Side-chain replacements in a nanobody against a dihydroorotate dehydrogenase B subunit

The target is the FAD-binding FR-type domain of the electron transfer subunit of dihydroorotate dehydrogenase B (NAD(+)) from Bacillus anthracis.

Target sequence: MQKQNMIVVNQKEIAKNIYELVLQGTLVQQMNEPGQFVHIKVAEGIAPLLRRPISICNVDQEKNEFTMLYRAEGQGTKTLATRKQGEMVDVLGPLGHGFPV

Starting nanobody, numbered sequentially along the chain: EVQLVESGGGLVQAGGSLRLFCAASGFALSERISAWLRQAPGKRREWVAYIDKEGSTDYADSVRDRFTISRDNAKNTVSLQMNSLKPEDTAIYFCAALEDDPVDPPGSGSLIPHWGQGTQVTVSS

In silico complex, binder last:
Amino acid sequence: MQKQNMIVVNQKEIAKNIYELVLQGTLVQQMNEPGQFVHIKVAEGIAPLLRRPISICNVDQEKNEFTMLYRAEGQGTKTLATRKQGEMVDVLGPLGHGFPV
Amino acid sequence: EVQLVESGGGLVQAGGSLRLFCAASGFALSERISAWLRQAPGKRREWVAYIDKEGSTDYADSVRDRFTISRDNAKNTVSLQMNSLKPEDTAIYFCAALEDDPVDPPGSGSLIPHWGQGTQVTVSS
């Protein structure tokens, strides 16, 4: 488990208020099990509530990219949905299977 | 026990048509956003079409006016009619249904895609 600022490769609204976000970084090399997820920082600060768990939907280890799907319904995820190619997203993970919440 | 099973793939000549089917068990498609995706060799998985809970649809530009997604709530199936097929439509096609992550709080708006195994579509010249 590691914290990394990852680069937005692409973000697209694939249905009303639903976004596909593709992130790039070396953390992807640790993403190798079904059911893994990440904690995404959605607001500035250090409080734990500033992170959201989001499932890993697709992994491309050759490109160091992973994909996540989310609904932009709260303030934090609406802010995340404004991220554009080349911007950074703070990612904590990967987390999986037996991780206590 | 959620399961999605695709069928209807195969080999077809350019200009031809195919209809893909996706049968769901363990949940109702009427309560989910359903989608078809495809992945050609060496390419990123591409969202092709979706249908929302209200029956509203949208398509990728590359397939608009050639492909039609539809849902049969009584049979719990979603289908993709593919017309005027081109060699570049050759791909593995996946059915997907998007489930809301039940975690709230600390809910995130996270969506859990359920995928089928995929069905191969090959369009020859």
């Amino acid at each position: 488990m590691q914290k990394q600022n990852m680069i937005v490769v692409n973000q697209k609204e694939i249905a009303k208020n639903i976004y596909e976000l593709v992130l790039q970084g070396t953390l992807v090399q640790q993403m190798n099990e079904p059911g893994q997820f990440v904690h995404i920082k959605v607001a500035e600060g250090i409080a734990p509530l500033l992170r959201r768990p989001i499932s890993i939907c697709n992994v491309d280890q050759e490109k160091n990219e992973f994909t996540m799907l989310y609904r932009a319904e709260g303030q934090g995820t609406k802010t995340l949905a404004t991220r554009k190619q080349g911007e950074m997203v703070d990612v904590l993970g990967p987390l999986g299977h037996g991780f206590p919440v | 026990e959620v399961q999605l099973v695709e069928s209807g793939g195969g080999l077809v000549q350019a200009g031809g048509s195919l209809r893909l089917f996706c049968a769901a068990s363990g949940f109702a498609l009427s309560e989910r956003i359903s989608a078809w995706l495809r992945q050609a060799p060496g390419k990123r998985r591409e969202w092709v079409a979706y249908i929302d809970k209200e029956g509203s649809t949208d398509y990728a530009d590359s397939v608009r006016d050639r492909f039609t997604i539809s849902r049969d709530n009584a049979k719990n199936t979603v289908s993709l009619q593919m017309n005027s097929l081109k060699p570049e439509d050759t791909a593995i096609y996946f059915c997907a249904a998007l489930e809301d992550d039940p975690v709230d709080p600390p809910g995130s708006g996270s969506l859990i895609p359920h995928w089928g195994q995929g069905t191969q579509v090959t369009v020859s010249s």

The structures and effects described here all come from a prediction model, and none was measured.

The first mutant, L111P in the nanobody's CDR3, is predicted to be severely damaging. In the starting design, L111 lies against target I18, L69 and Y70, and its backbone hydrogen-bonds to that of L69 in a target strand. With proline, the model finds no convincing way to dock the nanobody. Proline lacks an amide hydrogen and restricts the backbone, so it probably disrupts this pairing as well as the leucine's packing.

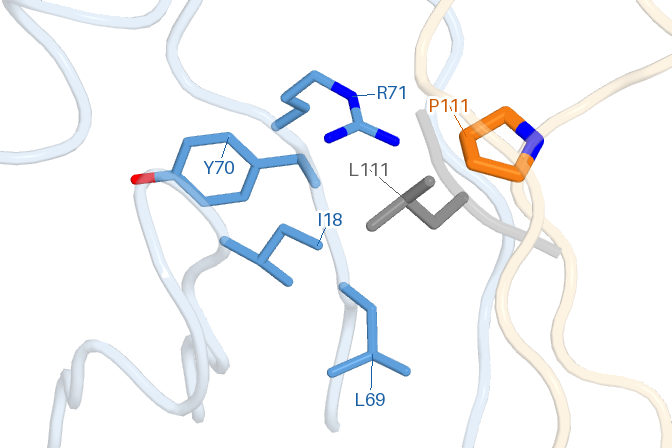
L111P, overlaid on the parent's pose near target I18, L69, Y70 and R71, with the old side chain gray, the new one orange and target residues blue. Throughout, dashed lines are the polar contacts of just the one model drawn; the text goes by what most predictions agree on, which may be fewer bonds.

With I33L, in CDR1, predicted affinity rises. Both isomers only graze target A15 and I18, so the local contacts do not explain the gain. The visible difference is in CDR3, where binder P105 now rests on target P53, perhaps through a small shift in how the nanobody sits. This mutant becomes the parent.

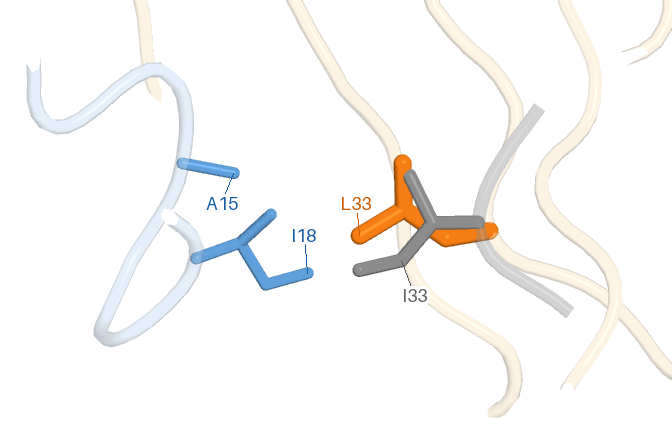
I33L beside target A15 and I18.

S110D, in CDR3, has a strongly negative predicted effect. The parent's serine fits against target I54 and hydrogen-bonds to the backbone of S55, whereas the mutant cannot be placed reliably. A likely reason is that aspartate brings a charge into a close-fitting site and cannot donate a hydrogen bond as the hydroxyl can.

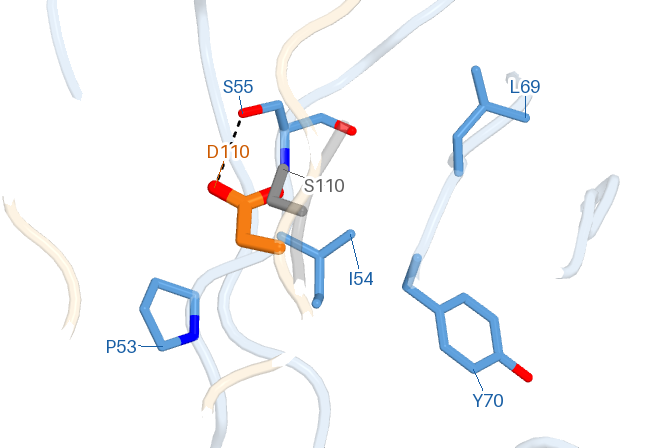
S110D among target P53, I54, S55, L69 and Y70.

The double replacement D104I/S110I makes the nanobody far less likely to bind, by the model. Binder D104, also in CDR3, has only a glancing contact with target P53 to lose, while S110 gives up the hydroxyl that reaches the target backbone. No dependable complex emerges. Position 110 is the natural suspect, though this pair does not separate the two effects.

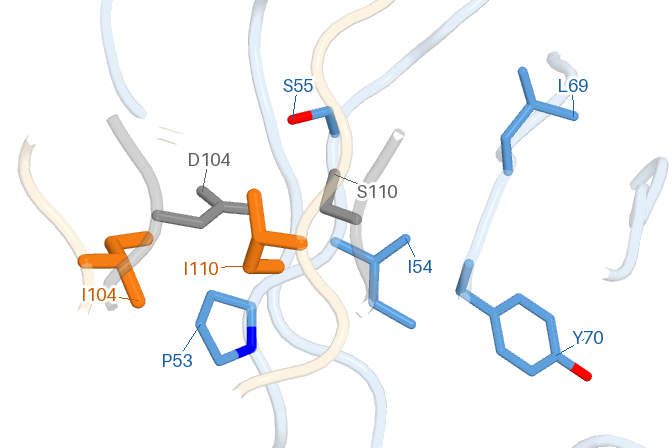
D104I/S110I with target P53, I54, S55, L69 and Y70.

Predicted affinity falls sharply with P113S. This proline, near the end of CDR3, sits against target C57 and L69, and without it the model cannot settle on a binding mode. Serine offers less nonpolar surface and frees the backbone, so both the packing and the shape of the loop may suffer.

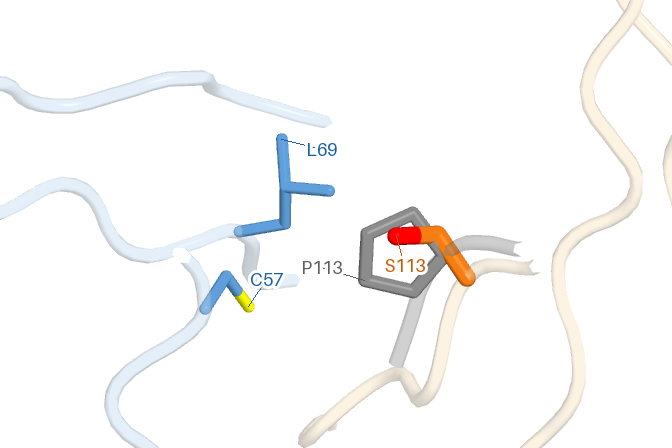
P113S, overlaid on the parent's pose beside target C57 and L69.

D101G/S110N is predicted to be damaging, though less so than the preceding replacements at 110. The asparagine keeps the contact with target I54 and the bond to the S55 backbone, and adds packing against P53 and a further hydrogen bond to S55. Glycine at CDR3 position 101, meanwhile, loses the aspartate's hydrogen bond to S55 and makes no lasting contact. That loss or a looser loop could outweigh the additions, but the asparagine may carry a cost of its own.

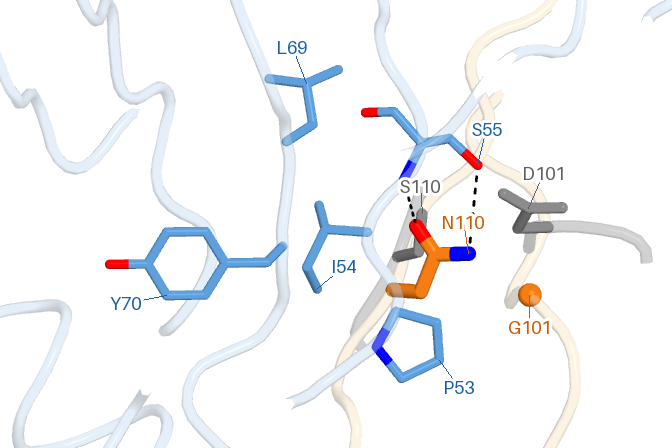
D101G/S110N near target P53, I54, S55, L69 and Y70.

For S110T, the predicted effect is large and negative. Threonine retains a hydroxyl and adds only a methyl group, yet the model no longer docks the nanobody with any certainty. Since the larger asparagine still docks, at least alongside D101G, size alone seems an insufficient explanation. Threonine and isoleucine both branch at the beta carbon, and there may be no room for that beside target I54 and S55.

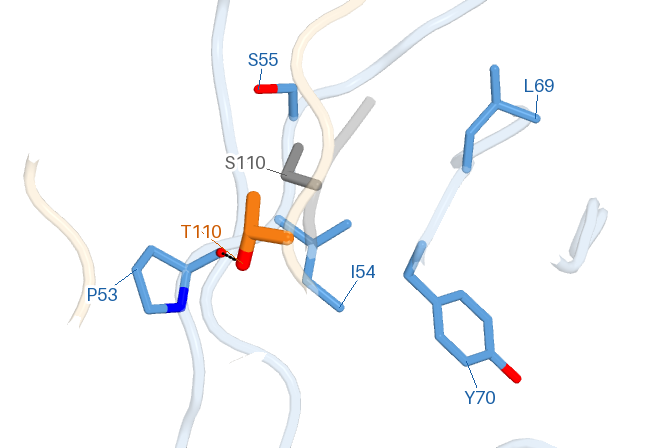
S110T alongside target P53, I54, S55, L69 and Y70.

By the model, the CDR3 mutant D100F is much less likely to bind. The parent's aspartate forms a salt bridge with target R71, and with phenylalanine there is no credible bound arrangement. The ring cannot balance the arginine's charge, which suggests that the ion pair matters, although the extra bulk may also interfere.

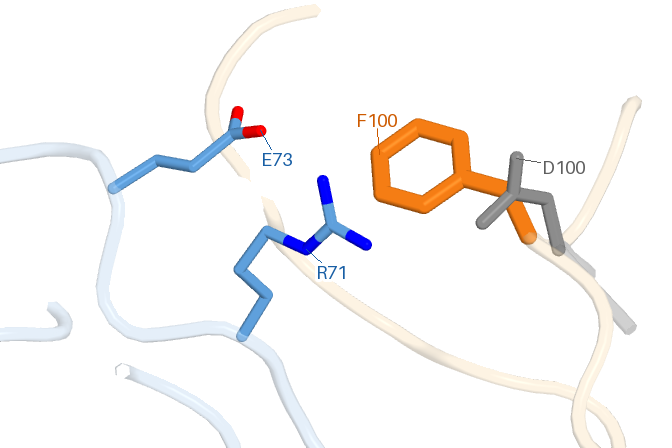
D100F next to target R71 and E73.

S108R, in the same loop, lowers predicted affinity. Serine lightly brushes target R52, P53 and T77. Arginine manages only the faint contacts with R52 and T77, and binder P105 loses its packing against P53. The longer side chain thus gains nothing, and its positive charge may be unwelcome near R52.

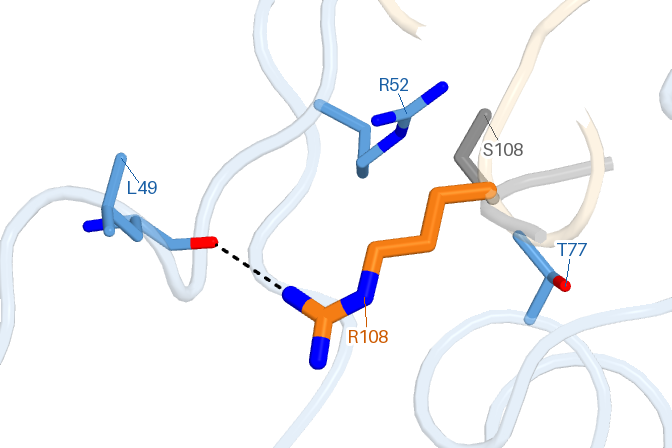
S108R near target L49, R52 and T77, with the parent overlaid on the mutant's pose.

D104W is predicted to be tolerated, with no clear gain or loss. Where aspartate scarcely reaches target P53, tryptophan lies against both P53 and F37, but the neighbouring binder P105 comes off P53. One nonpolar contact may simply be traded for another. The parent still carries I33L alone.

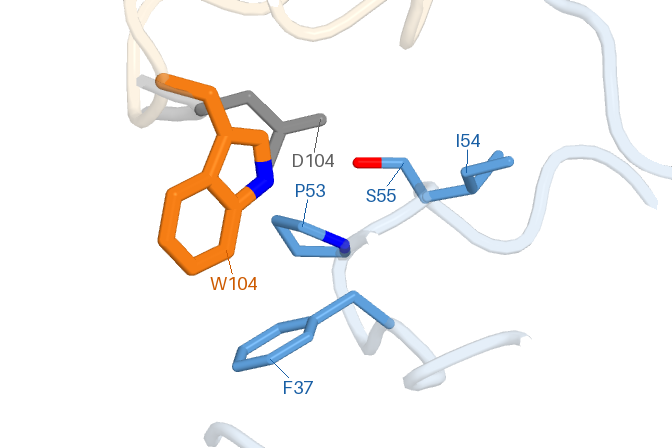
D104W with target F37, P53, I54 and S55.

The CDR3 pair G107T/L111I is predicted to be advantageous. Binder G107 skims target R52, whereas threonine has no consistent partner. Isoleucine at 111 preserves the backbone bond to target L69 and the packing against L69, Y70 and R71, but gives up I18. These contacts do not account for the improvement. Beta-branched residues might stiffen the loop in a useful shape, though neither replacement can be credited individually. Both join I33L in the new parent.

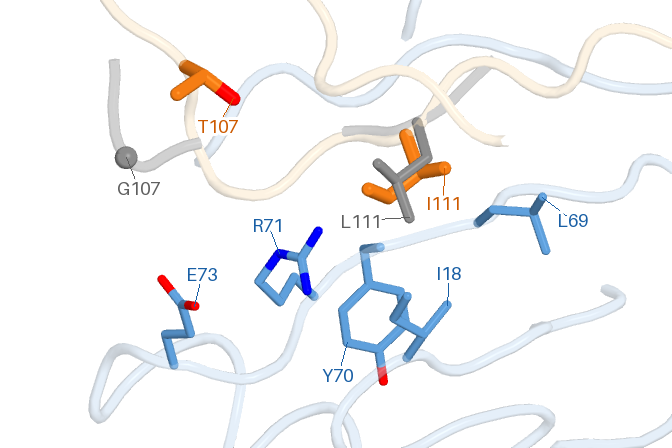
G107T/L111I with target I18, L69, Y70, R71 and E73.

The predicted effect of D104L is positive. In this parent, D104 has no stable contact with the target, while leucine settles against F37, P53, I54 and S55. Binder Y50, in CDR2, also picks up packing against target I14. The largely nonpolar patch around F37 plausibly suits leucine better than a carboxylate. Leucine may also fit it more closely than tryptophan does, although the two are tested in different parents. D104L is carried forward.

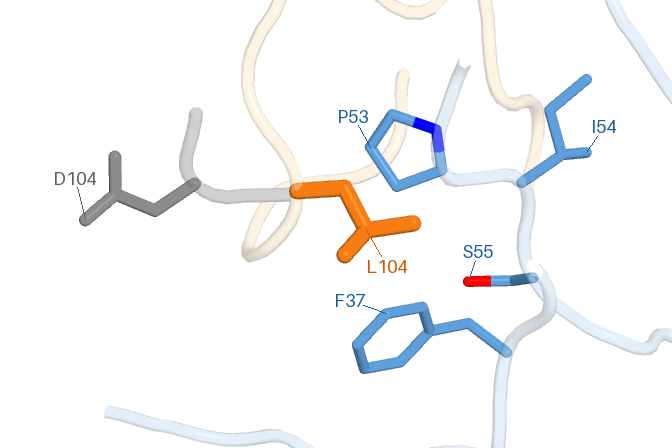
D104L beside target F37, P53, I54 and S55, with the parent overlaid on the mutant's pose.

G109V, in CDR3, brings a steep fall in predicted affinity. The glycine makes a main-chain hydrogen bond with the backbone of target R71, and the valine mutant has no well-defined position on the target. So close an approach may leave no space for a side chain, or may need backbone angles that only glycine adopts easily.

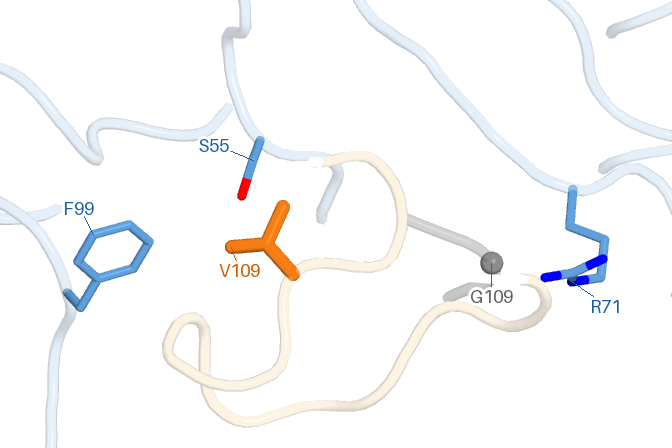
G109V, overlaid on the parent's pose near target R71 and F99.

With S108Y, the model finds binding less likely. In the current parent, S108 sits against target P53 and hydrogen-bonds to its backbone. Tyrosine packs against R52 and P53 but loses that bond. Together with the arginine result, this suggests that a small polar residue serves better here than a large one.

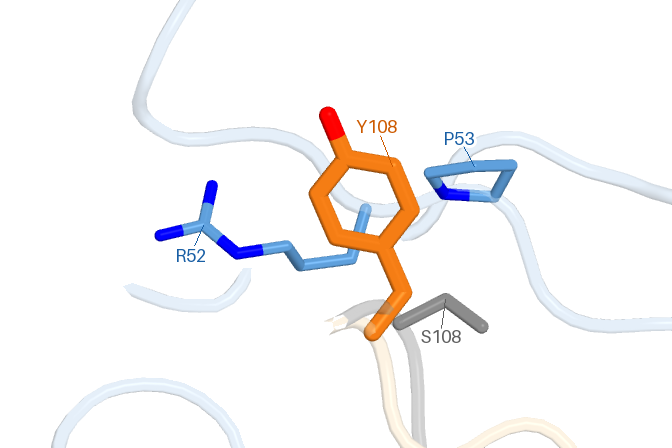
S108Y next to target R52 and P53.

V103Y, in CDR3, leaves predicted affinity essentially unchanged. Valine only just reaches target F99, and tyrosine packs properly against it. F99 is in a loop near the end of the target chain, where added contact may be worth little. The parent keeps its valine.

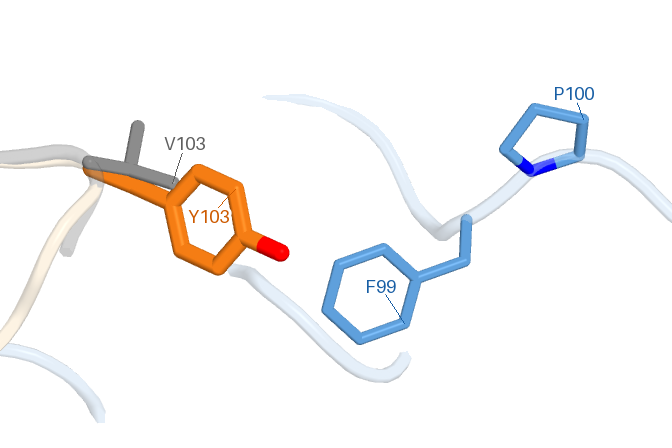
V103Y beside target F99 and P100.

I111Y is predicted to be highly damaging. Isoleucine nestles against target L69, Y70 and R71 while its backbone pairs with L69, and tyrosine leaves the model without a trustworthy complex. The site accepts both leucine and isoleucine, so the long, rigid ring probably does not fit while the two backbones stay together.

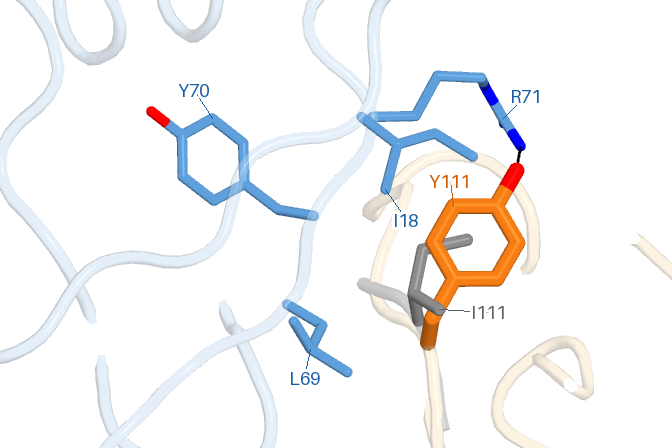
I111Y among target I18, L69, Y70 and R71.

The G109S mutant is far less likely to bind, according to the model. As with valine, no reliable docking remains to support the backbone bond to target R71. That even serine has this effect strengthens the inference that position 109 needs glycine's small size or its conformational freedom.

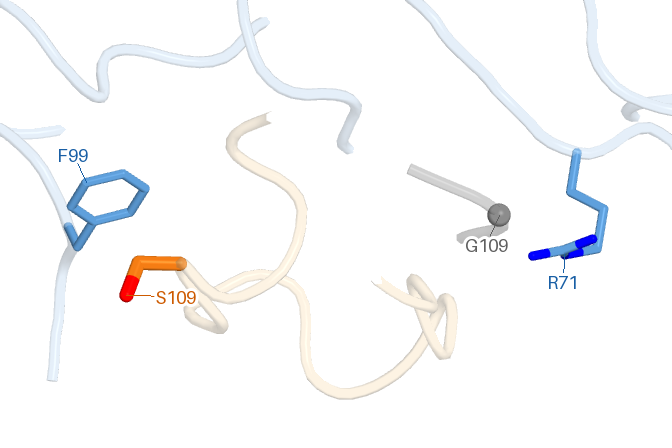
G109S, overlaid on the parent's pose beside target R71 and F99.

For P105Y, the predicted effect is negative. In this parent the proline makes only slight contact with target P53. Tyrosine lies against R71 and hydrogen-bonds to R71 and E73, and binder T107 gains packing against P53, so the contacts alone do not explain the decline. Proline may help shape CDR3, or tyrosine may disturb an arginine that already serves other binder residues. The replacement is not kept.

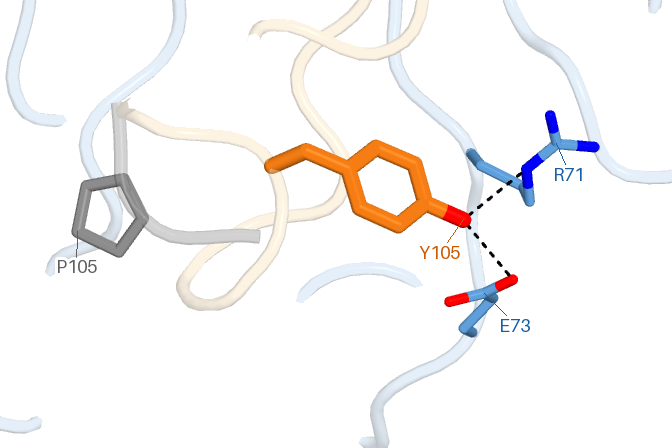
P105Y near target R71 and E73, with the parent overlaid on the mutant's pose.

The best design of the series is I33L/D104L/G107T/L111I. Its complex is modelled with confidence, and it is predicted to be far more likely to bind than the starting nanobody.

Its sequence is: EVQLVESGGGLVQAGGSLRLFCAASGFALSERLSAWLRQAPGKRREWVAYIDKEGSTDYADSVRDRFTISRDNAKNTVSLQMNSLKPEDTAIYFCAALEDDPVLPPTSGSIIPHWGQGTQVTVSS

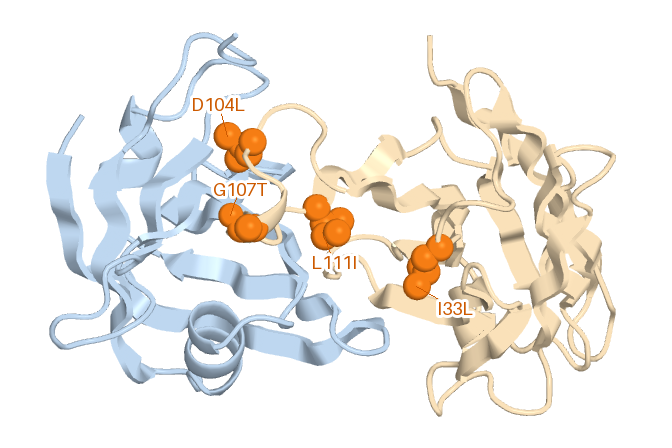
The whole I33L/D104L/G107T/L111I complex, with the target pale blue, the binder pale orange and the replaced side chains as orange spheres.

The predictions favor a binder whose CDR3 lies closely along the target strands that carry P53 to C57 and L69 to R71. Binder positions 109 to 111 are central: glycine at 109 for the backbone bond to R71, serine at 110 to fit against I54 and bond to the S55 backbone, and an aliphatic residue at 111 that pairs with L69. Around them, the model prefers aspartate at 100 opposite R71, proline at 113 against C57 and L69, serine at 108 beside P53, and leucine at 104 on the patch around F37. It also favors leucine at 33, proline at 105 and the T107/I111 combination, for reasons the contacts leave unclear.

Binder D101 hydrogen-bonds to target S55, but is never replaced on its own. Other modelled contacts go untested: binder L98 on I18, Y50 on I14 and A15, framework W47 on I14, E20 and L69, and framework R44 in a salt bridge with E65, close to the like charge of K63.

The predictions argue against a side chain at 109, an acidic or beta-branched residue at 110, proline or a large ring at 111, bulk at 108, and giving up D100 or P113. Extra aromatic contacts at 103, 104 and 105 bring no predicted benefit. The model favors keeping the close backbone pairing intact and covering the nonpolar surface beside it with a moderately sized aliphatic side chain.